The target was a bacterial protein containing an ArsR-type helix-turn-helix domain, a fold common among DNA-binding regulators. The binder was a nanobody (VHH), numbered here sequentially along its chain.

Target sequence: MTMVAGPPWDGLDKIIHVRARLGIVASLAARGAMSFGDLKETLEMSDGNLSVHVRTLEEAGYLEVTKEFVRRRPRTTMRLTTRGEQAFRDYVDCLESIVSPNNKR

Starting nanobody: EVQLLESGGGLVQPGGSLRLSCAASGRITFLLMVAWFRQAPGKERELVSEINWNGNIYYADSVKGRFTISRDNSKNTLYLQMNSLKPEDTAVYYCNALVVVGRRIGLYWGQGTLVTVSS

A model of the two together, with the target as the first chain:
């Protein structure tokens, strides 16, 4: 571990460490798969804003979009990938080291 | 559960000042990213000011030099000092925060506080 490289914040995943995207990732981590509508309502985001950030996370390999049919209706569901789950755990670990370097909670 | 509660809104004349507060309650390890947004009637919610993850502060061009964002981590409270208020500042003001609780992180909005700038 190179403690002399840049500020401690350099270890925070820049794709995740954005207000909207952290909200998306944290929601999916806590609740599992969510529809686009449920995620939009939970985060109180516009369709356009949410779509842009979901696309960024999907392109990074952090979430996947699955189209399902519920009672003969299409439903778009988002879920963290294994890579996304690990990236979020690493993000939380990094954050804890920044705020509580001797004793984490 | 985490709640954000804004206060300090009201009716003020042009050129006046108001200080908004946003108190975070519940089990909180700390506030990671904090911001003030506003929404005027018929308009989209817009970012007014933000304290970033590295402590840097952002202000929208329309409020630079007139508004000051600050925080008190010991009280889990975010502030917005609004000076030289103009009718164009009339809006519902919302606080927004990424809140850390143990190893969980959530995005929270307050319910808003109305600021009216009118003679």
């Amino acid at each position: 571990m190179t403690m002399v490289a840049g500020p401690p914040w350099d270890g925070l995943d820049k794709i995740i460490h954005v207000r909207a995207r952290l909200g998306i990732v944290a929601s999916l981590a806590a609740r599992g798969a969510m529809s686009f509508g449920d995620l939009k309502e939970t985060l109180e985001m516009s369709d356009g804003n949410l779509s842009v950030h979901v696309r960024t996370l999907e392109e990074a390999g952090y979430l996947e979009v699955t189209k399902e049919f519920v009672r003969r209706r299409p439903r778009t569901t988002m879920r963290l990938t294994t890579r996304g789950e690990q990236a979020f755990r690493d993000y939380v670990d990094c954050l804890e080291s920044i705020v509580s370097p001797n004793n984490k909670r | 559960e985490v709640q954000l509660l804004e206060s300090g809104g009201g009716l003020v004349q042009p050129g006046g000042s108001l200080r908004l507060s946003c108190a975070a309650s519940g089990r909180i390890t700390f506030l990671l990213m904090v911001a003030w947004f506003r929404q005027a009637p018929g308009k989209e919610r817009e970012l007014v000011s933000e304290i970033n993850w590295n402590g840097n502060i952002y202000y929208a061009d329309s409020v630079k030099g007139r508004f000051t964002i600050s925080r008190d981590n010991s009280k889990n409270t975010l502030y917005l000092q609004m000076n030289s208020l103009k009718p164009e500042d009339t809006a519902v003001y919302y606080c927004n925060a990424l809140v850390v609780v143990g190893r969980r992180i959530g995005l929270y909005w307050g319910q808003g506080t109305l600021v009216t700038v009118s003679s």

The site was largely helical. It combined a hydrophobic surface (target L22, Y91, V92, L95 and V99) with W9, the loop residue H17 and the charged R19, E44, D93 and E96. All structures and effects on binding below came from structure prediction and should be read as plausible estimates, since nothing was measured. Each step was compared with the reference, the best design up to that point, which was initially the starting nanobody.

## Step 1: L32V

L32V, in CDR1, was predicted to impair binding. The leucine had packed against target L95, and with the shorter valine the model could not place the nanobody reliably. Reduced reach may have mattered in this particular loop setting. The swap was dropped.

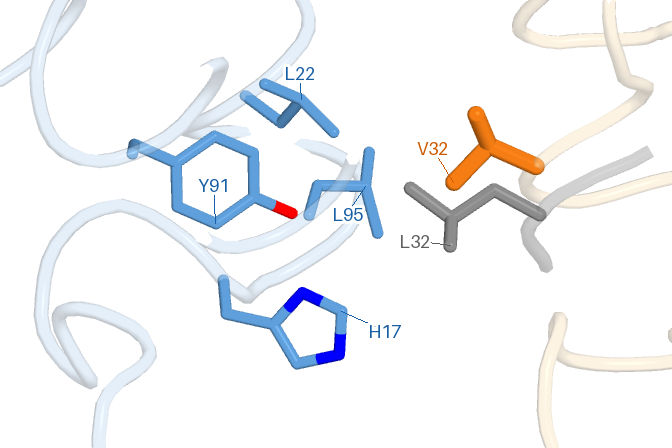
L32V near target H17, L22, Y91 and L95, with the old side chain gray, the new one orange and target residues blue. These views use one predicted model apiece and draw its polar contacts as dashes; the discussion ignores those that don't recur across predictions.

## Step 2: L32Y+M33L

The CDR1 pair L32Y+M33L was predicted to be harmful. Binder L32 had rested on target L95, and binder M33 on target H17 and R19. Adding a bulky ring beside a newly branched side chain left the docking uncertain, and this step could not separate the two effects. Neither swap was kept.

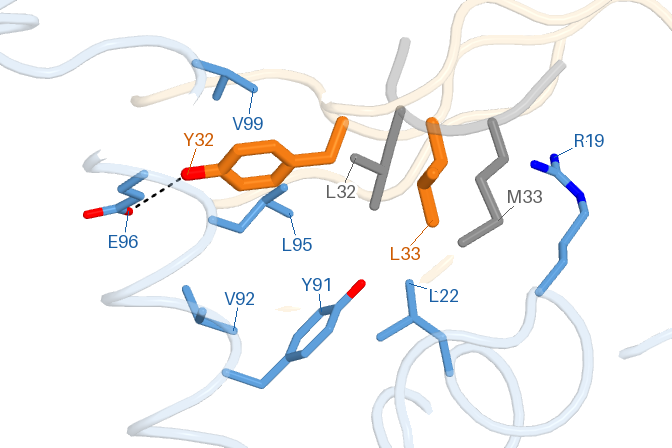
L32Y+M33L with target R19, L22, Y91 and L95 among the surrounding residues.

## Step 3: V99I

With V99I in CDR3, the nanobody was predicted to bind more weakly. Binder V99 had made no consistent contact with the target, so the contacts did not explain why one extra carbon made the placement unreliable. Valine stayed.

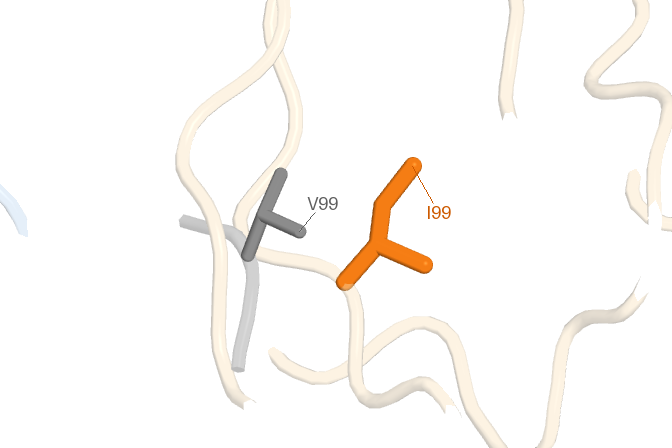
V99I on the binder, with no target residue close enough to be drawn.

## Step 4: F30L

F30L was predicted to weaken binding and was set aside. The CDR1 phenylalanine had lain against target V99. Leucine kept the hydrophobic character with less surface, which perhaps fell short in this background, as no dependable complex emerged.

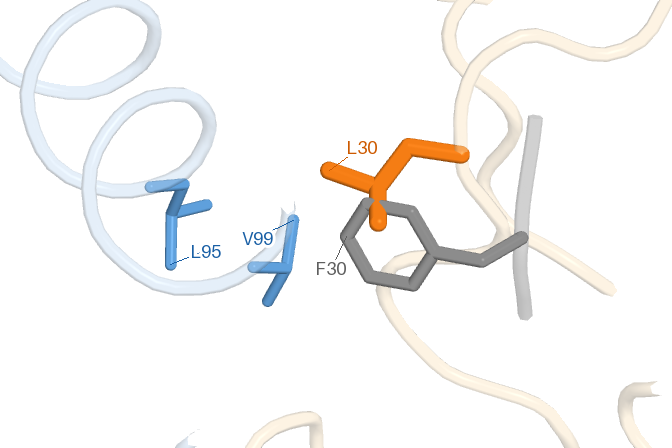
F30L beside target L95 and V99.

## Step 5: W53Q

The CDR2 swap W53Q was predicted to be harmful. The tryptophan had packed against the rings of target W9 and H17, whereas the glutamine variant had no clear binding position. A flexible, polar side chain was probably a poor substitute for an aromatic face, and the reference stood.

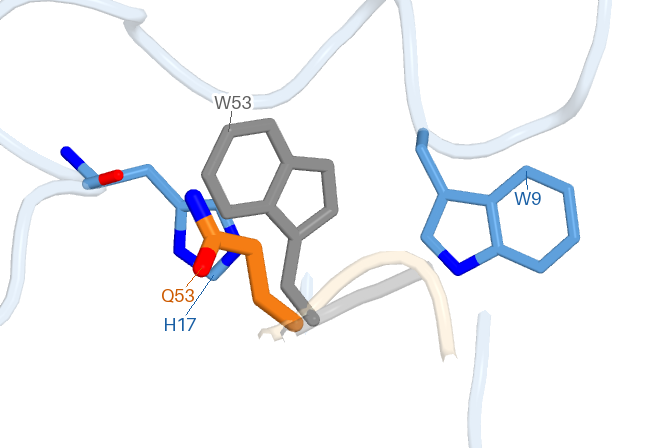
W53Q near target W9 and H17, with the variant laid onto the earlier design's pose.

## Step 6: F30M

Weaker binding was predicted for F30M. Methionine could in principle have covered target V99 as the phenylalanine did, but the model did not settle on an arrangement. Being hydrophobic was evidently not sufficient at this CDR1 position, and the swap was discarded.

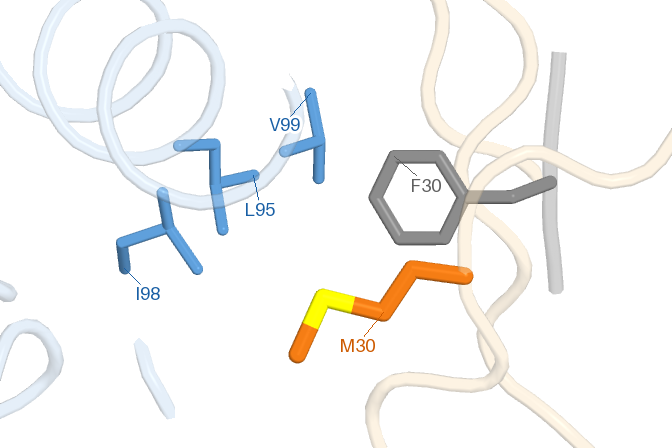
F30M next to target L95, I98 and V99.

## Step 7: L32Y

L32Y alone was predicted to impair binding and was not kept. Where leucine had met target L95, the large ring and its hydroxyl may have been hard to accommodate, and the docking was again uncertain. The tyrosine could therefore have accounted for step 2, leaving the effect of M33L unknown.

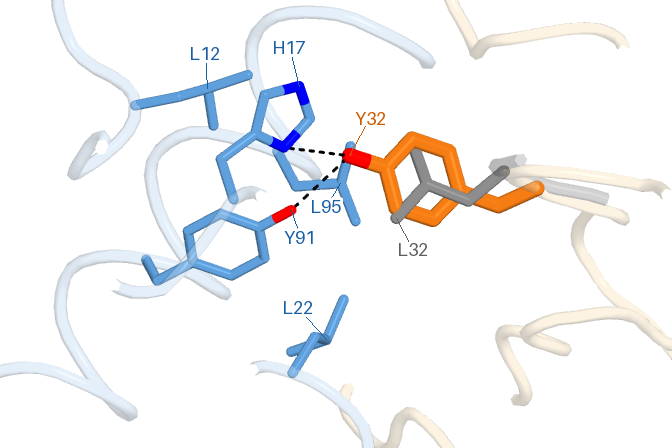
L32Y among target L12, H17, L22, Y91 and L95.

## Step 8: V100L

V100L, in CDR3, was predicted to improve binding and gave a new reference. The valine had only grazed target L95, and the leucine only grazed target V99. Elsewhere, binder M33, R45 and I105 gained packing against target L22, E44 and A26 respectively, while binder L107 lost its packing on target L43. The benefit was probably indirect, through a small shift in how the nanobody sat.

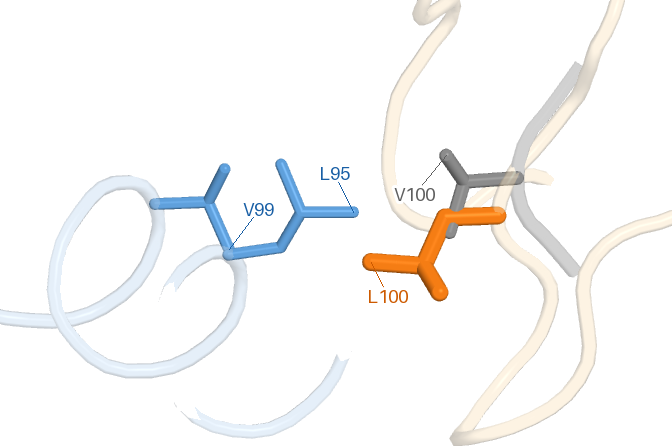
V100L near target L95 and V99.

## Step 9: E50V

E50V was predicted to be very harmful. This CDR2 glutamate had packed against target R19 and formed a salt bridge with it. Valine could not balance the arginine's charge, a likely reason why no credible complex formed. Glutamate was retained.

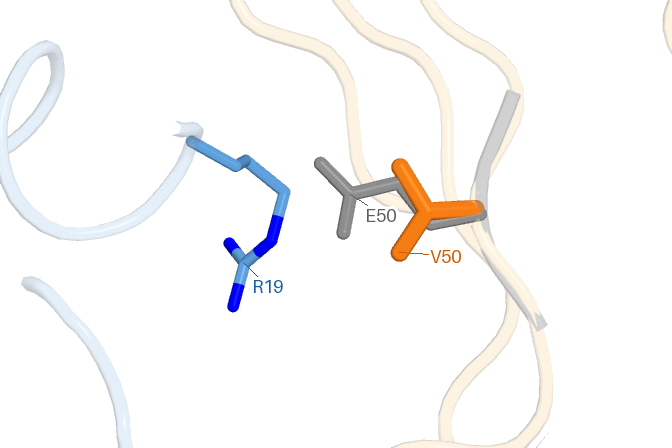
E50V opposite target R19, with the variant laid onto the earlier design's pose.

## Step 10: R103N

The R103N variant was predicted to bind far more weakly and was rejected. The CDR3 arginine had formed salt bridges with target D93 and E96 while lying against V92 and E96. Short, neutral asparagine offered neither the charge nor the reach, and the model lost any firm placement.

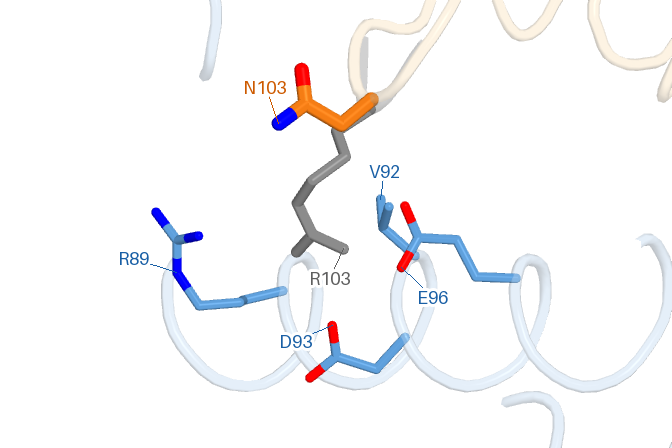
R103N facing target R89, V92, D93 and E96, overlaid on the earlier design's pose.

## Step 11: R103Y

R103Y was predicted to impair binding severely, so arginine stayed. Tyrosine had the bulk to pack against target V92 but no positive charge for D93 and E96, and its complex was also poorly defined. Together with step 10, this suggested that charge mattered more than size.

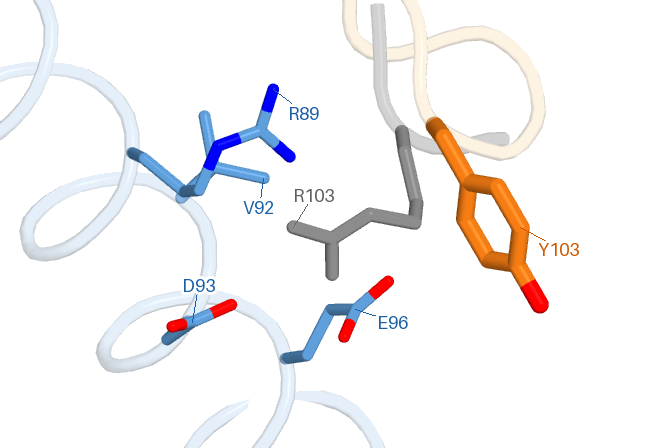
R103Y beside target R89, V92, D93 and E96, overlaid on the earlier design's pose.

## Step 12: R103N+L107R

Much weaker binding was predicted for R103N+L107R, and both CDR3 swaps were dropped. The pair removed the salt bridges to target D93 and E96 and put an arginine where leucine had lightly brushed target G23, T42 and L43. Restoring the net charge elsewhere did not restore reliable docking. Since R103N was already damaging alone, L107R could not be judged separately.

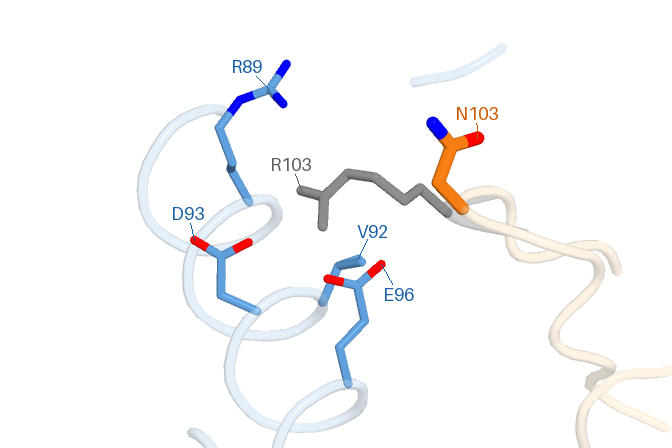
R103N from the paired swap, near target R89, V92, D93 and E96, overlaid on the earlier design's pose.

## Step 13: N54Q

N54Q, in CDR2, was predicted to be helpful and was carried forward. In the reference, the asparagine made only glancing contact with target H17, whereas glutamine packed against target W9. Its extra methylene plausibly supplied the reach while keeping a polar tip.

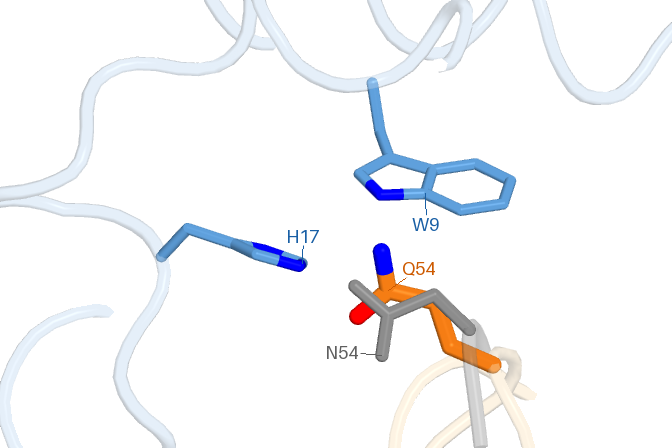
N54Q alongside target W9 and H17.

## Step 14: M33F

With M33F, the nanobody was predicted to bind more tightly, and this became the reference. The CDR1 methionine had packed against target H17, V18 and R19. Phenylalanine kept those contacts and added L22, while binder L98 gained target G23. A broad, rigid ring seemed to fill this junction of loop and helix better.

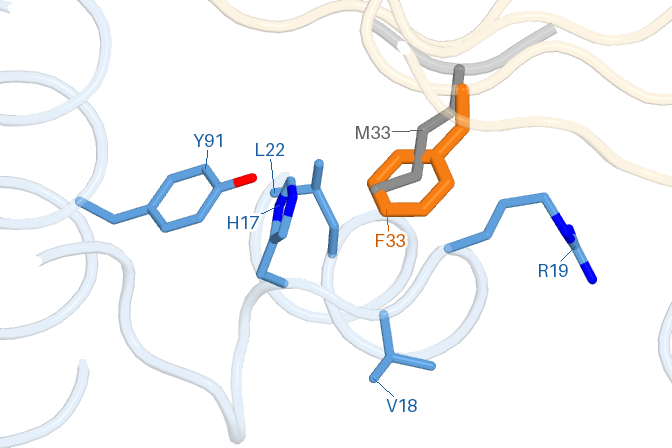
M33F among target H17, V18, R19, L22 and Y91.

## Step 15: W53F

W53F was predicted to improve binding and was adopted. In the reference, the tryptophan touched target W9, H17 and I98. Phenylalanine held these and also reached L12 and L95, perhaps because the smaller ring nestled further into the hydrophobic patch. Unlike the glutamine of step 5, it preserved an aromatic face.

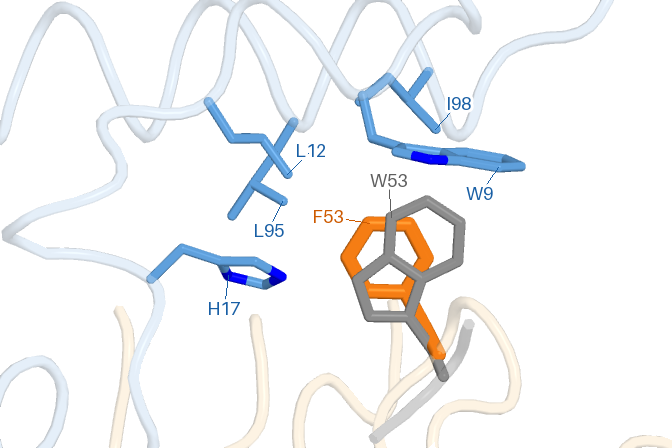
W53F surrounded by target W9, L12, H17, L95 and I98.

## Step 16: E50Y

A large loss of binding was predicted for E50Y, which was discarded. Tyrosine can stack against arginine, but here the salt bridge to target R19 was given up and no trustworthy complex resulted. With both a small and a large neutral replacement faring badly, the negative charge appeared to be what counted.

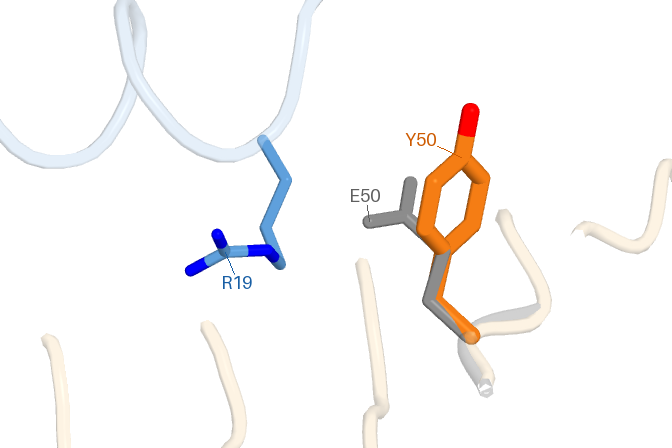
E50Y near target R19, overlaid on the earlier design's pose.

## Step 17: F30L+V32 region

F30L+L32V was predicted to be helpful and became the reference. Binder L30 still packed on target V99, and binder V32 kept target L95 while adding L22. Binder I105 gained target V92 as binder R103 lost it, and binder F53 lost target W9.

Each swap had been predicted to be harmful alone in the starting nanobody. The smaller side chains may have suited each other, or the swaps adopted since then, including the neighbouring F33, may have changed what fitted. These steps could not distinguish the two explanations.

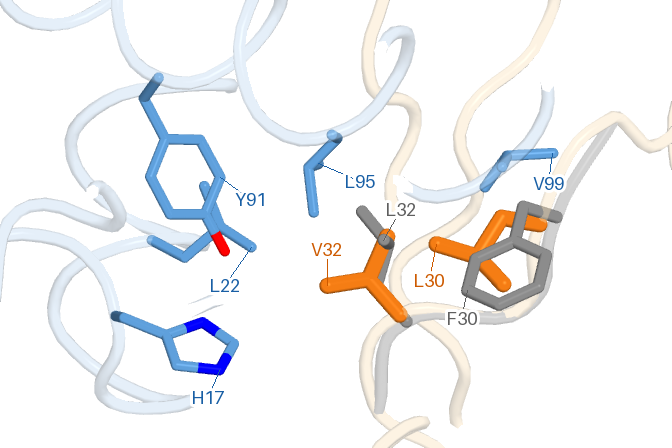
F30L+L32V near target H17, L22, Y91, L95 and V99.

## Step 18: N96Q

N96Q, in CDR3, was predicted to be harmless but no real advance, and was not kept. Glutamine turned a marginal contact with target R19 into a hydrogen bond, and binder L107 regained target L43. Possibly R19 was already well served by binder E50.

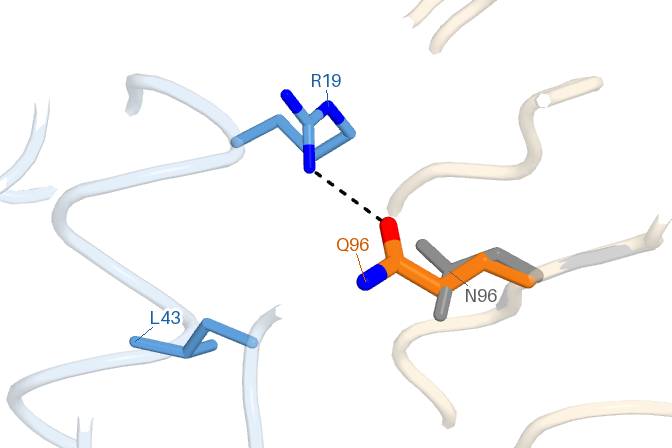
N96Q near target R19 and L43.

## Step 19: Q54E

Q54E was predicted to leave binding essentially unchanged, so glutamine remained. It had packed on target W9 and hydrogen-bonded to H17, and glutamate did both while adding a hydrogen bond to W9. Length and a polar tip seemed to matter more here than charge.

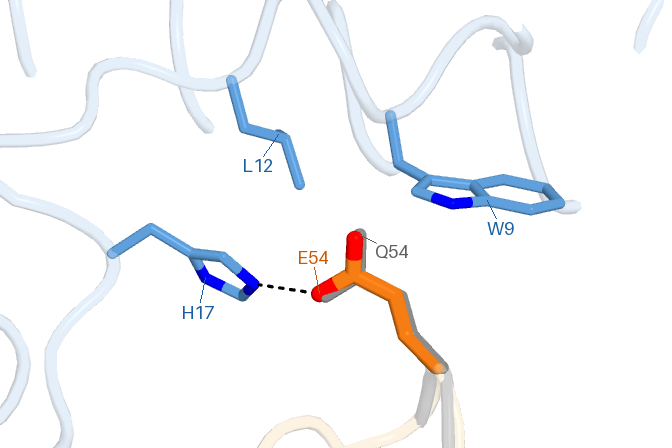
Q54E beside target W9, L12 and H17.

## The resulting design

The best design was the reference from step 17, carrying F30L+L32V+M33F+W53F+N54Q+V100L. It was predicted to bind far more tightly than the start, with a confidently modelled interface.

Final nanobody: EVQLLESGGGLVQPGGSLRLSCAASGRITLLVFVAWFRQAPGKERELVSEINFQGNIYYADSVKGRFTISRDNSKNTLYLQMNSLKPEDTAVYYCNALVLVGRRIGLYWGQGTLVTVSS

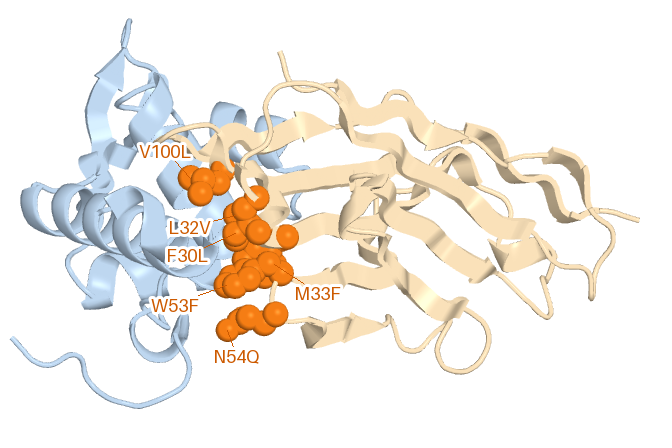
The whole final complex, with the target pale blue, the binder pale orange and side chains that differ from the start as orange spheres.

## What this target wanted

The predictions favored two charged anchors: binder E50 against target R19, and binder R103 against target D93 and E96. Every neutral replacement tried at either position brought a large predicted loss.

Between the anchors, they favored well-fitted hydrophobic side chains. Phenylalanine suited binder position 33, against target H17, V18, R19 and L22, and position 53, against target L12, H17, L95 and I98. Leucine at 30 and valine at 32 covered target V99, L22 and L95, but were favored only as a pair in the later background. At the margins, position 54 preferred glutamine or glutamate beside target W9 and H17, and leucine at 100 seemed to help indirectly. Binder F37, R45, L98, I105 and W109 completed the modelled interface, though none was varied.

Above all, the predictions argued against neutralizing either anchor. In the starting background they also disfavored glutamine at binder position 53, tyrosine at 32, methionine at 30, isoleucine at 99, and shrinking 30 or 32 alone.